# Side-chain swaps in a nanobody directed at the abasic site processing protein

The target is the abasic site processing protein: MCYHVGSPSKSELKNKLPKKKIYYPNENEIFHISGFTRPYLPVTLNKDSDSVIEARWKLIPGWVKNETEAGKYANTLNAEAESIFEKASYKNYILNNRGLLYVTGFYEPHKVVGKKESENYFIYAPKREIISLGILYSYFTDQETGETYPTFSVITTAANELLEEVHNEKKRMPLVIPEDSRDAWLFAQGKDEIKQLMIPYPMELNAHQVYRVTGDRTGNTNRPDIQKPWSGQTSLF

The starting binder is a nanobody, numbered sequentially along its chain: QVQLQESGGGLVQAGGSLRLSCAASGSLFGVIAMTWYRQAPGKQREWVATMIVDGSTIYASSVEGRFTLSRDNAKNTVYLQMNSLKPEDTAVYYCNLRRRFSKYWGQGTQVTVSS

Backbone model:
Amino acid sequence: MCYHVGSPSKSELKNKLPKKKIYYPNENEIFHISGFTRPYLPVTLNKDSDSVIEARWKLIPGWVKNETEAGKYANTLNAEAESIFEKASYKNYILNNRGLLYVTGFYEPHKVVGKKESENYFIYAPKREIISLGILYSYFTDQETGETYPTFSVITTAANELLEEVHNEKKRMPLVIPEDSRDAWLFAQGKDEIKQLMIPYPMELNAHQVYRVTGDRTGNTNRPDIQKPWSGQTSLF
Amino acid sequence: QVQLQESGGGLVQAGGSLRLSCAASGSLFGVIAMTWYRQAPGKQREWVATMIVDGSTIYASSVEGRFTLSRDNAKNTVYLQMNSLKPEDTAVYYCNLRRRFSKYWGQGTQVTVSS
């Protein structure tokens, strides 16, 4: 399951997405952030497709009354493509509320036989191009405060060949939308068109082992060097 | 820049009805929600109802079933239809508009419900 990403800066978004208006405010790249902290991250939503805005990770369905009640429900950081049309948290949003999450890359654990701790891998596009992850979203209103903001889940699929080796225990990956399919994803009409786009990413990704991004020893993981290949390791695969 | 203009407040007897209006001027690009709050004398401002950009509506439990949001897109106006009014509904009603990274407030309109 995808819970850990790097996030581009506002200037990187302007450079890589020149046709979009960038309302995402963060001037600095985020080299690592956990979805469990429920961050605001840069997205394009299909109902505001010419813009990059911020939305909060962890989809909160619109029928949930407040943040306290949201904490009592199942983890909605990810939505599995195979069940997304049937699950109560997702079925009312997937047909009309799709978007793209922009990341610099994502992190996955690798299980090693005979070791207690998983190794961590950073996955990224060739030439460090921005990756677009397929998301679904809901507008959540906290009824105690009246605050309304968009919330999202990252859609997941079965792993492609690379991620079957990297994320070897779960064999899952986030839905990666190719650049030339972004509009098709945002504007797909009906279940069949959406399903045809929810496939394991068929194009090249790179991956290499990095130092740990999870566990008790990871204090500040939002550092430029967190994405560097770990010393002593060979080239990935 | 967005400006909000509330109207429709006034004095009404218990059991009566009022319709509040919140007219928005300026660019509505990127609007996420329009929200009604109310504040009675000596009390904290409380949330009343929200219309989300997709047209869905959500109400506080104290007003659900009695208050209804609607909108007129041609006039960029959201309406709060208040039925079966009670003395405890007496407050200044404020319209709030949420955009991607900013909020705008109206000046408020007084609603007074007499017994």

All structures and changes in binding described here are computed predictions, unconfirmed by measurement.

## 1. V53L+Y59F

When V53L+Y59F is introduced into the starting design, predicted binding weakens. In the binder's CDR2 loop, Val53 rests against target Tyr139, while Tyr59 only grazes target Gln143. The variant cannot be placed reliably on the target, so its contacts are unknown. The longer leucine may fit poorly beside Tyr139, but neither swap is tested alone. The starting design remains the running best.

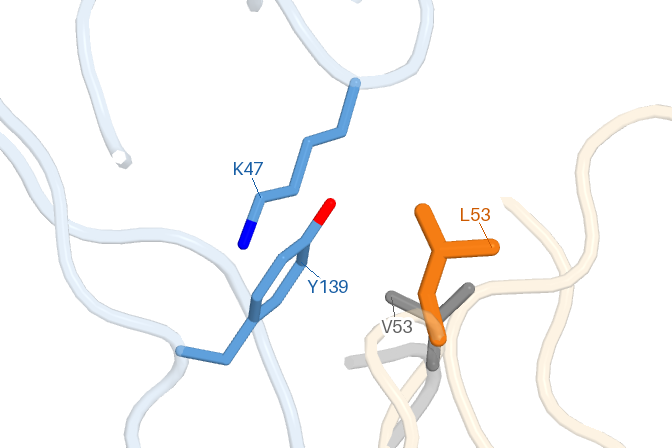
V53L beside target Lys47 and Tyr139, with the old side chain gray, the new one orange and target residues blue. The close-ups each come from a single predicted structure, whose polar contacts are dashed; the discussion ignores those that don't recur across predictions.

## 2. F29A+I58Y

F29A+I58Y makes the nanobody bind worse in the prediction, and is dropped. Beforehand, binder Phe29 in CDR1 lies against target Tyr23, and binder Ile58 in CDR2 against target Gln143. No dependable pose emerges afterwards, so crowding by the bulky new tyrosine is only a conjecture.

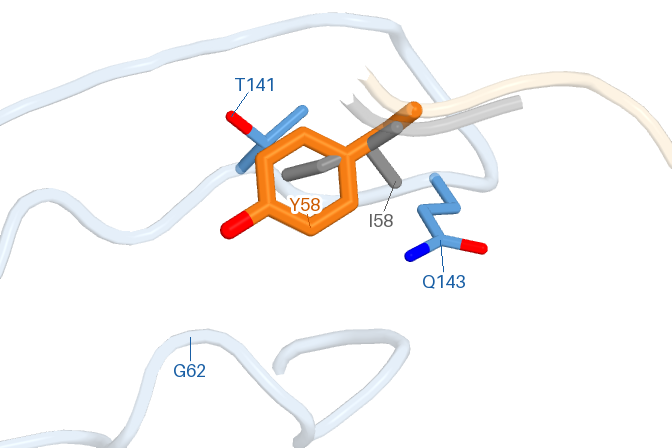
I58Y with target Gly62, Thr141 and Gln143.

## 3. T35V+R100E

T35V+R100E seems to hurt modelled binding. Binder Thr35 barely reaches target Gly146, whereas Arg100, in CDR3, lies against target Tyr23 and Ile53 and forms a salt bridge with Asp48. A glutamate could be repelled by that aspartate, although the variant's pose is too uncertain to show this. Neither swap is kept.

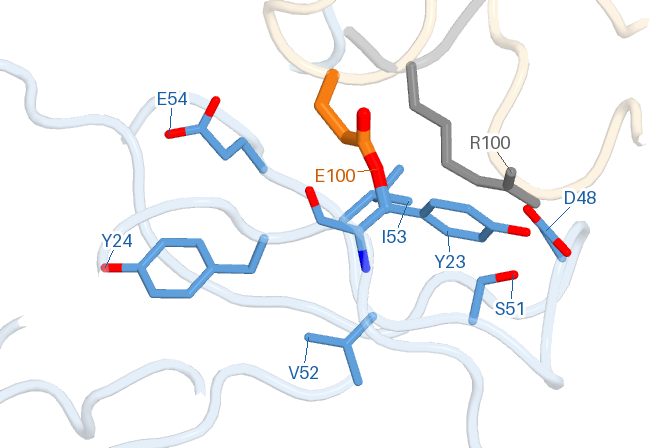
R100E amid target residues including Tyr23, Asp48 and Ile53.

## 4. A33L+R100F

The sequence containing A33L+R100F is predicted to bind more loosely and is set aside. Binder Ala33 sits against target Thr148, where leucine may lack room. At binder position 100, a rigid ring replaces the flexible arginine beside target Tyr23, Asp48 and Ile53. Either shape could be hard to accommodate, but there is no reliable pose to inspect.

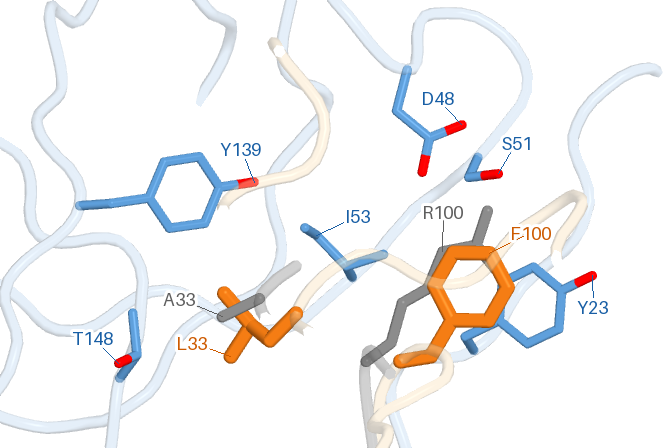
R100F and A33L with target Tyr23, Asp48, Ile53, Tyr139 and Thr148.

## 5. F29L+I58V

The variant F29L+I58V is about level with the running best in predicted affinity. Binder Leu29 takes over the phenylalanine's contact with target Tyr23, and binder Val58 the isoleucine's contact with target Gln143. Smaller hydrophobic side chains apparently suffice at both sites, but the pair brings no advantage and is not adopted.

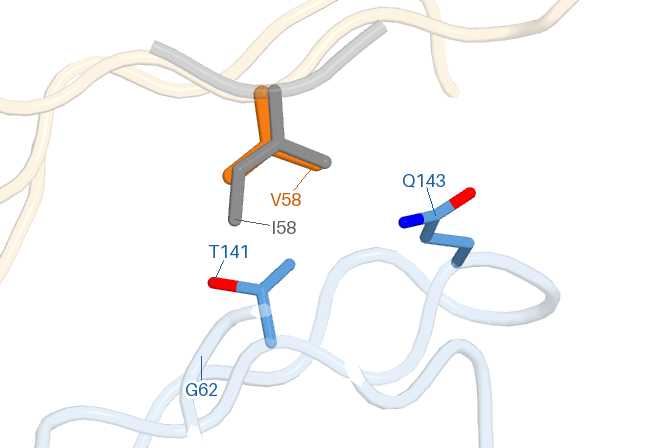
I58V with target Gly62, Thr141 and Gln143.

## 6. F29L+T35H

Under F29L+T35H, computed affinity goes down, and the running best stands. The variant has no trustworthy pose. Since binder Leu29 is tolerated against target Tyr23 in trial 5, suspicion falls on His35. The threonine it replaces only brushes target Gly146, and an imidazole ring may be too large for that space.

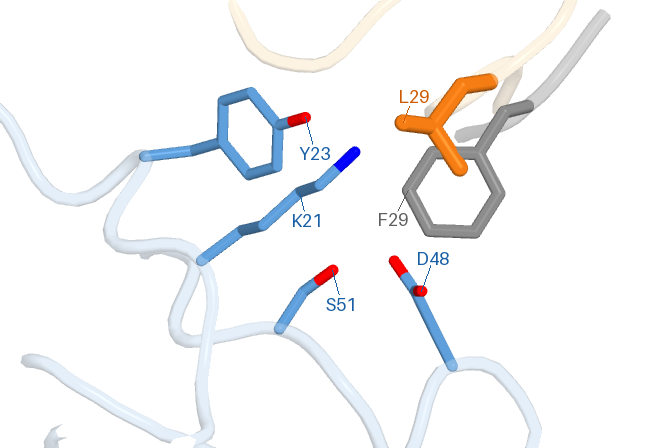
F29L, laid onto the earlier design's pose, with target Lys21, Tyr23, Asp48 and Ser51.

## 7. F29S+F101V

When F29S+F101V is introduced, predicted binding improves. Both binder phenylalanines originally press on target Tyr23. Afterwards Ser29 has no persistent contact, and Val101 only skims target Tyr23 and Glu54. The contacts do not explain the gain, though they suggest that Tyr23 needs neither aromatic partner. Both swaps enter the running best.

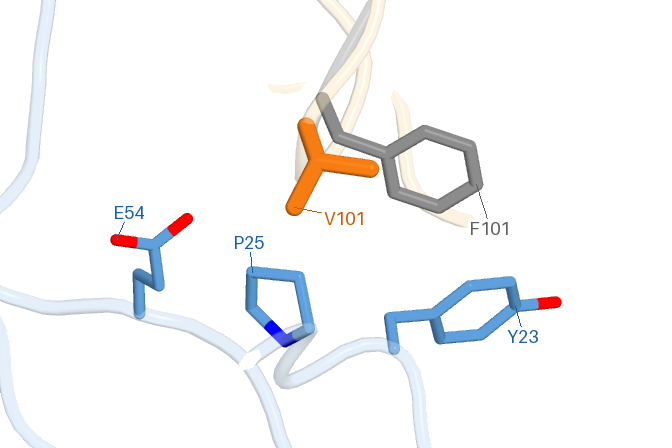
F101V with target Tyr23, Pro25 and Glu54.

## 8. I52T+R98K

I52T+R98K makes the nanobody bind better in the model, and is carried forward. Binder Thr52 retains the isoleucine's contact with target Tyr139, and binder Asp54 now meets that ring too. Where binder Arg98 forms a salt bridge with target Glu147, Lys98 instead donates a hydrogen bond to the backbone of target Thr148. The smaller side chains may let the loops settle closer, but their contributions cannot be separated.

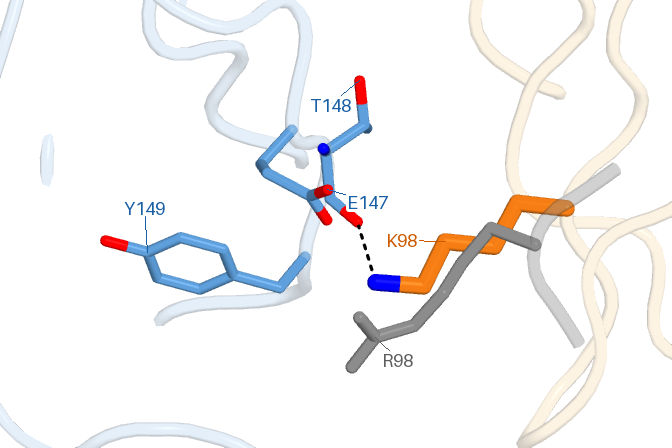
R98K with target Glu147, Thr148 and Tyr149.

## 9. G30N+V101P

G30N+V101P appears to harm predicted binding and is discarded. Binder Gly30 hardly touches target Asp48, whereas Asn30 bonds to it through its own backbone and leans on target Tyr23 and Ile53. Binder Pro101, like valine, makes only glancing contact.

Elsewhere, binder Ser29 gains a hydrogen bond to Tyr23, and binder Lys98 shifts its bond from target Thr148 to Gly146. Binder Arg100 loses its Tyr23 packing and Asp48 salt bridge. The rearrangement may cost more than the new contacts repay.

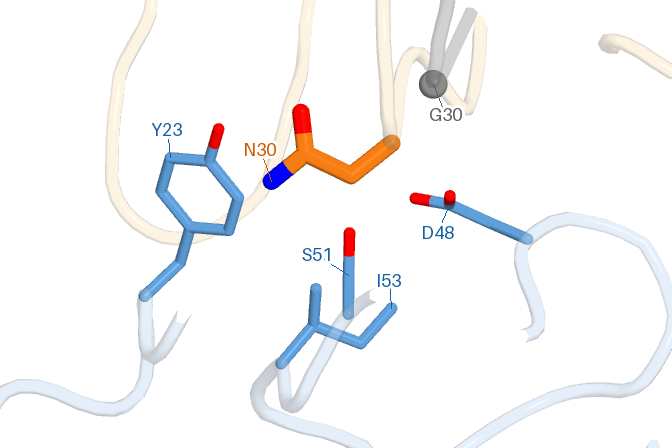
G30N with target Tyr23, Asp48, Ser51 and Ile53.

## 10. S56G+I58N

The sequence containing S56G+I58N is expected to bind more tightly and becomes the running best. Binder position 58 trades isoleucine's packing against target Thr141 and Gln143 for a hydrogen bond to the backbone of target Gly62. An amide plausibly suits this polar patch. Binder position 56 has no lasting contact before or after, though glycine could help the loop turn.

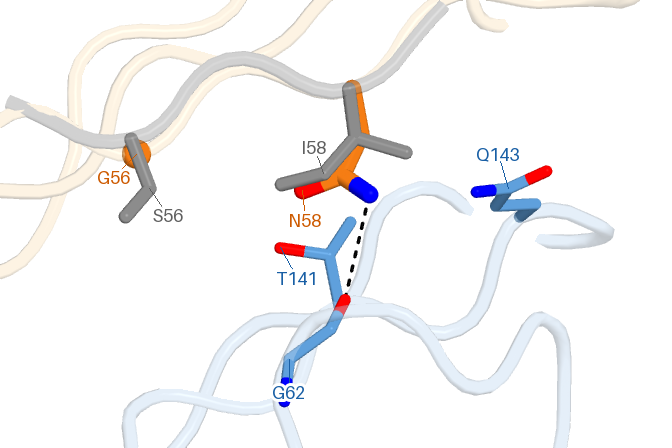
I58N and S56G with target Gly62, Thr141 and Gln143.

## 11. R100F+K103L

The variant R100F+K103L shows a loss of predicted affinity and is not retained. Binder Phe100 still touches target Tyr23 and Ile53, but lacks arginine's hydrogen bonds to Tyr23 and Ser51 and its salt bridge to Asp48. Binder Leu103 gives up lysine's salt bridge to target Glu147. Hydrophobic groups may suit these acidic surroundings poorly, despite new packing of binder Trp47 and Val101 against target Thr145 and Glu54, respectively.

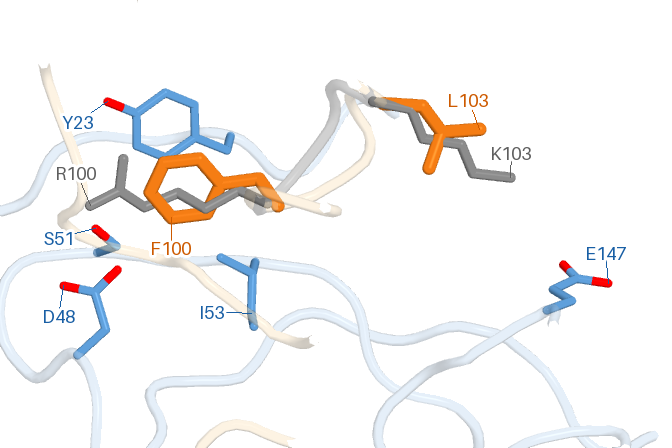
R100F and K103L with target Tyr23, Asp48, Ser51, Ile53 and Glu147.

## 12. I32L+D54N

Under I32L+D54N, computed affinity falls steeply, leaving the running best unchanged. Binder Ile32 and Asp54 both rest on target Tyr139, and the aspartate also meets target Lys47 and hydrogen-bonds to target Asn97. The variant yields no credible pose. Altered branching beside the ring, or lost negative charge beside the lysine, could explain why such conservative swaps cost so much.

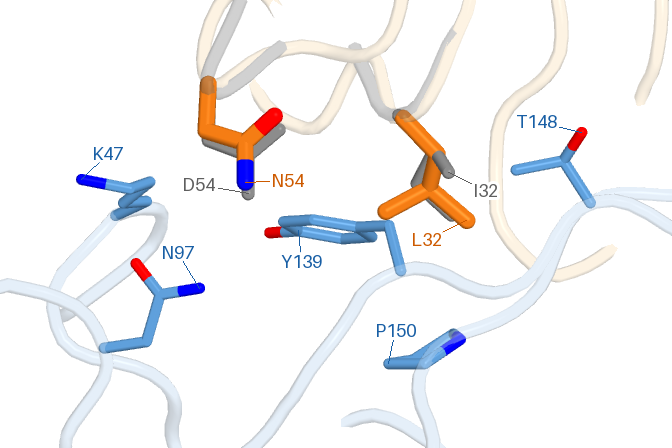
D54N and I32L, laid onto the earlier design's pose, with target Lys47, Asn97, Tyr139, Thr148 and Pro150.

## 13. V53P+R100G

When V53P+R100G is introduced, predicted binding improves greatly, and both swaps are kept. Binder Pro53 preserves valine's contact with target Tyr139. Binder Gly100 surrenders arginine's interactions with target Asp48, Ser51 and Ile53, and scarcely reaches Tyr23. Binder Ser29 now nestles against that tyrosine, hydrogen-bonding through both backbone and side chain. Meanwhile, binder Thr50 loses contact with target Thr141, and binder Asn58 its bond to target Gly62.

Removing the arginine may give CDR1 access to Tyr23, and proline may stiffen CDR2, but neither swap can be credited alone.

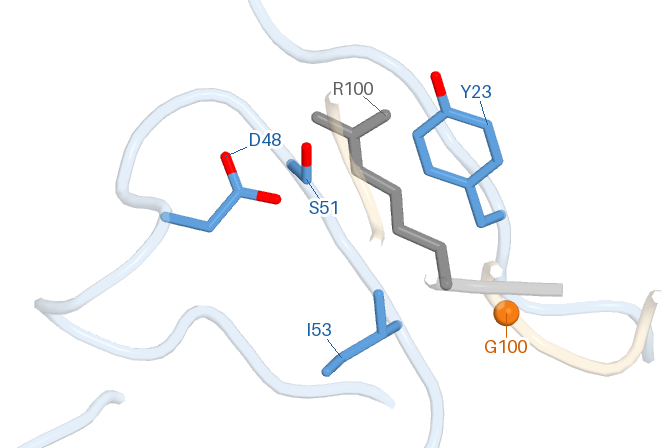
R100G with target Tyr23, Asp48, Ser51 and Ile53.

## 14. A33T+R99I

A33T+R99I makes modelled binding far worse and is rejected. Binder Thr33 meets target Thr148 as alanine does, but binder Ile99 loses arginine's packing against target Tyr23. In CDR1, Ser29 loses its packing and backbone bond to Tyr23, and Gly30 its backbone bond to target Ser51, although Val31 gains contact with target Asp48. Either added bulk at 33 or lost support from 99 could displace the loop.

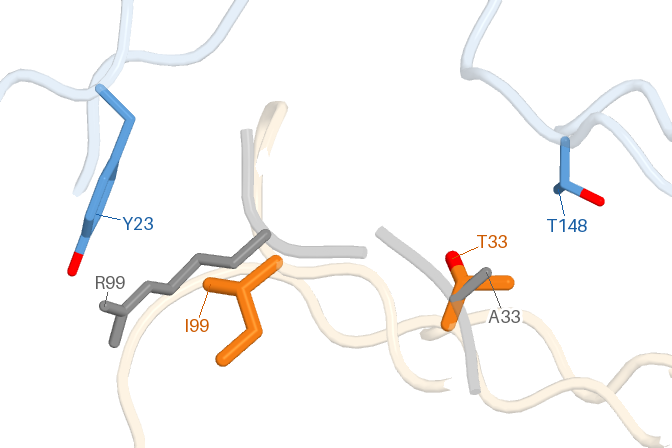
A33T and R99I with target Tyr23 and Thr148.

## The resulting design

The overall best carries F29S+I52T+V53P+S56G+I58N+R98K+R100G+F101V. Its interface is modelled with confidence, and it is predicted to bind far better than the starting design.

Its sequence is: QVQLQESGGGLVQAGGSLRLSCAASGSLSGVIAMTWYRQAPGKQREWVATMTPDGGTNYASSVEGRFTLSRDNAKNTVYLQMNSLKPEDTAVYYCNLKRGVSKYWGQGTQVTVSS

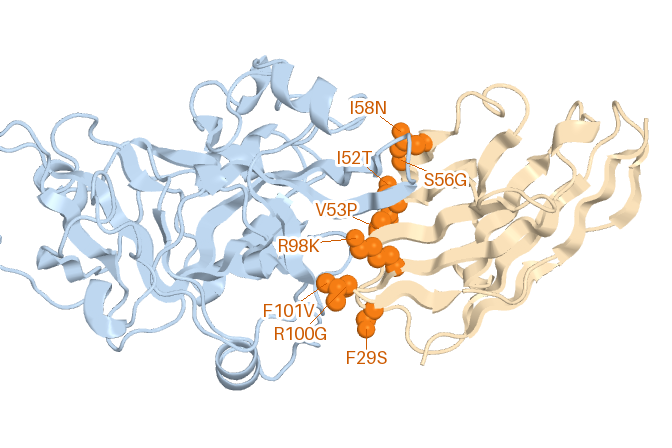
The final complex, with the target pale blue, the binder pale orange and side chains that differ from the start as orange spheres.

## What the predictions favor

Around target Tyr139, the predictions favor compact packing by binder Ile32, Thr52 and Pro53, with the acidic Asp54 reaching target Lys47 and Asn97. Along target residues 141–148, they favor the small binder Ala33 and Thr50, a polar Asn58, and the aromatic framework residues Tyr37 and Trp47, although positions 37, 47 and 50 are never varied. Binder Lys98 and Lys103 supply positive charge, both pairing with target Glu147 in the final model.

Around target Tyr23, the preference is for small binder residues at 29, 100 and 101, with the long Arg99 lying against the ring and the Gly30 backbone bonding to target Asp48 and Ser51.

The predictions disfavor designs with larger residues at binder positions 33 or 35, glutamate or phenylalanine at 100, aliphatic replacements at 99 or 103, or even conservative changes to Ile32 and Asp54 together. Because every swap is tested with a partner, these warnings are firmer for the combinations than for any single residue.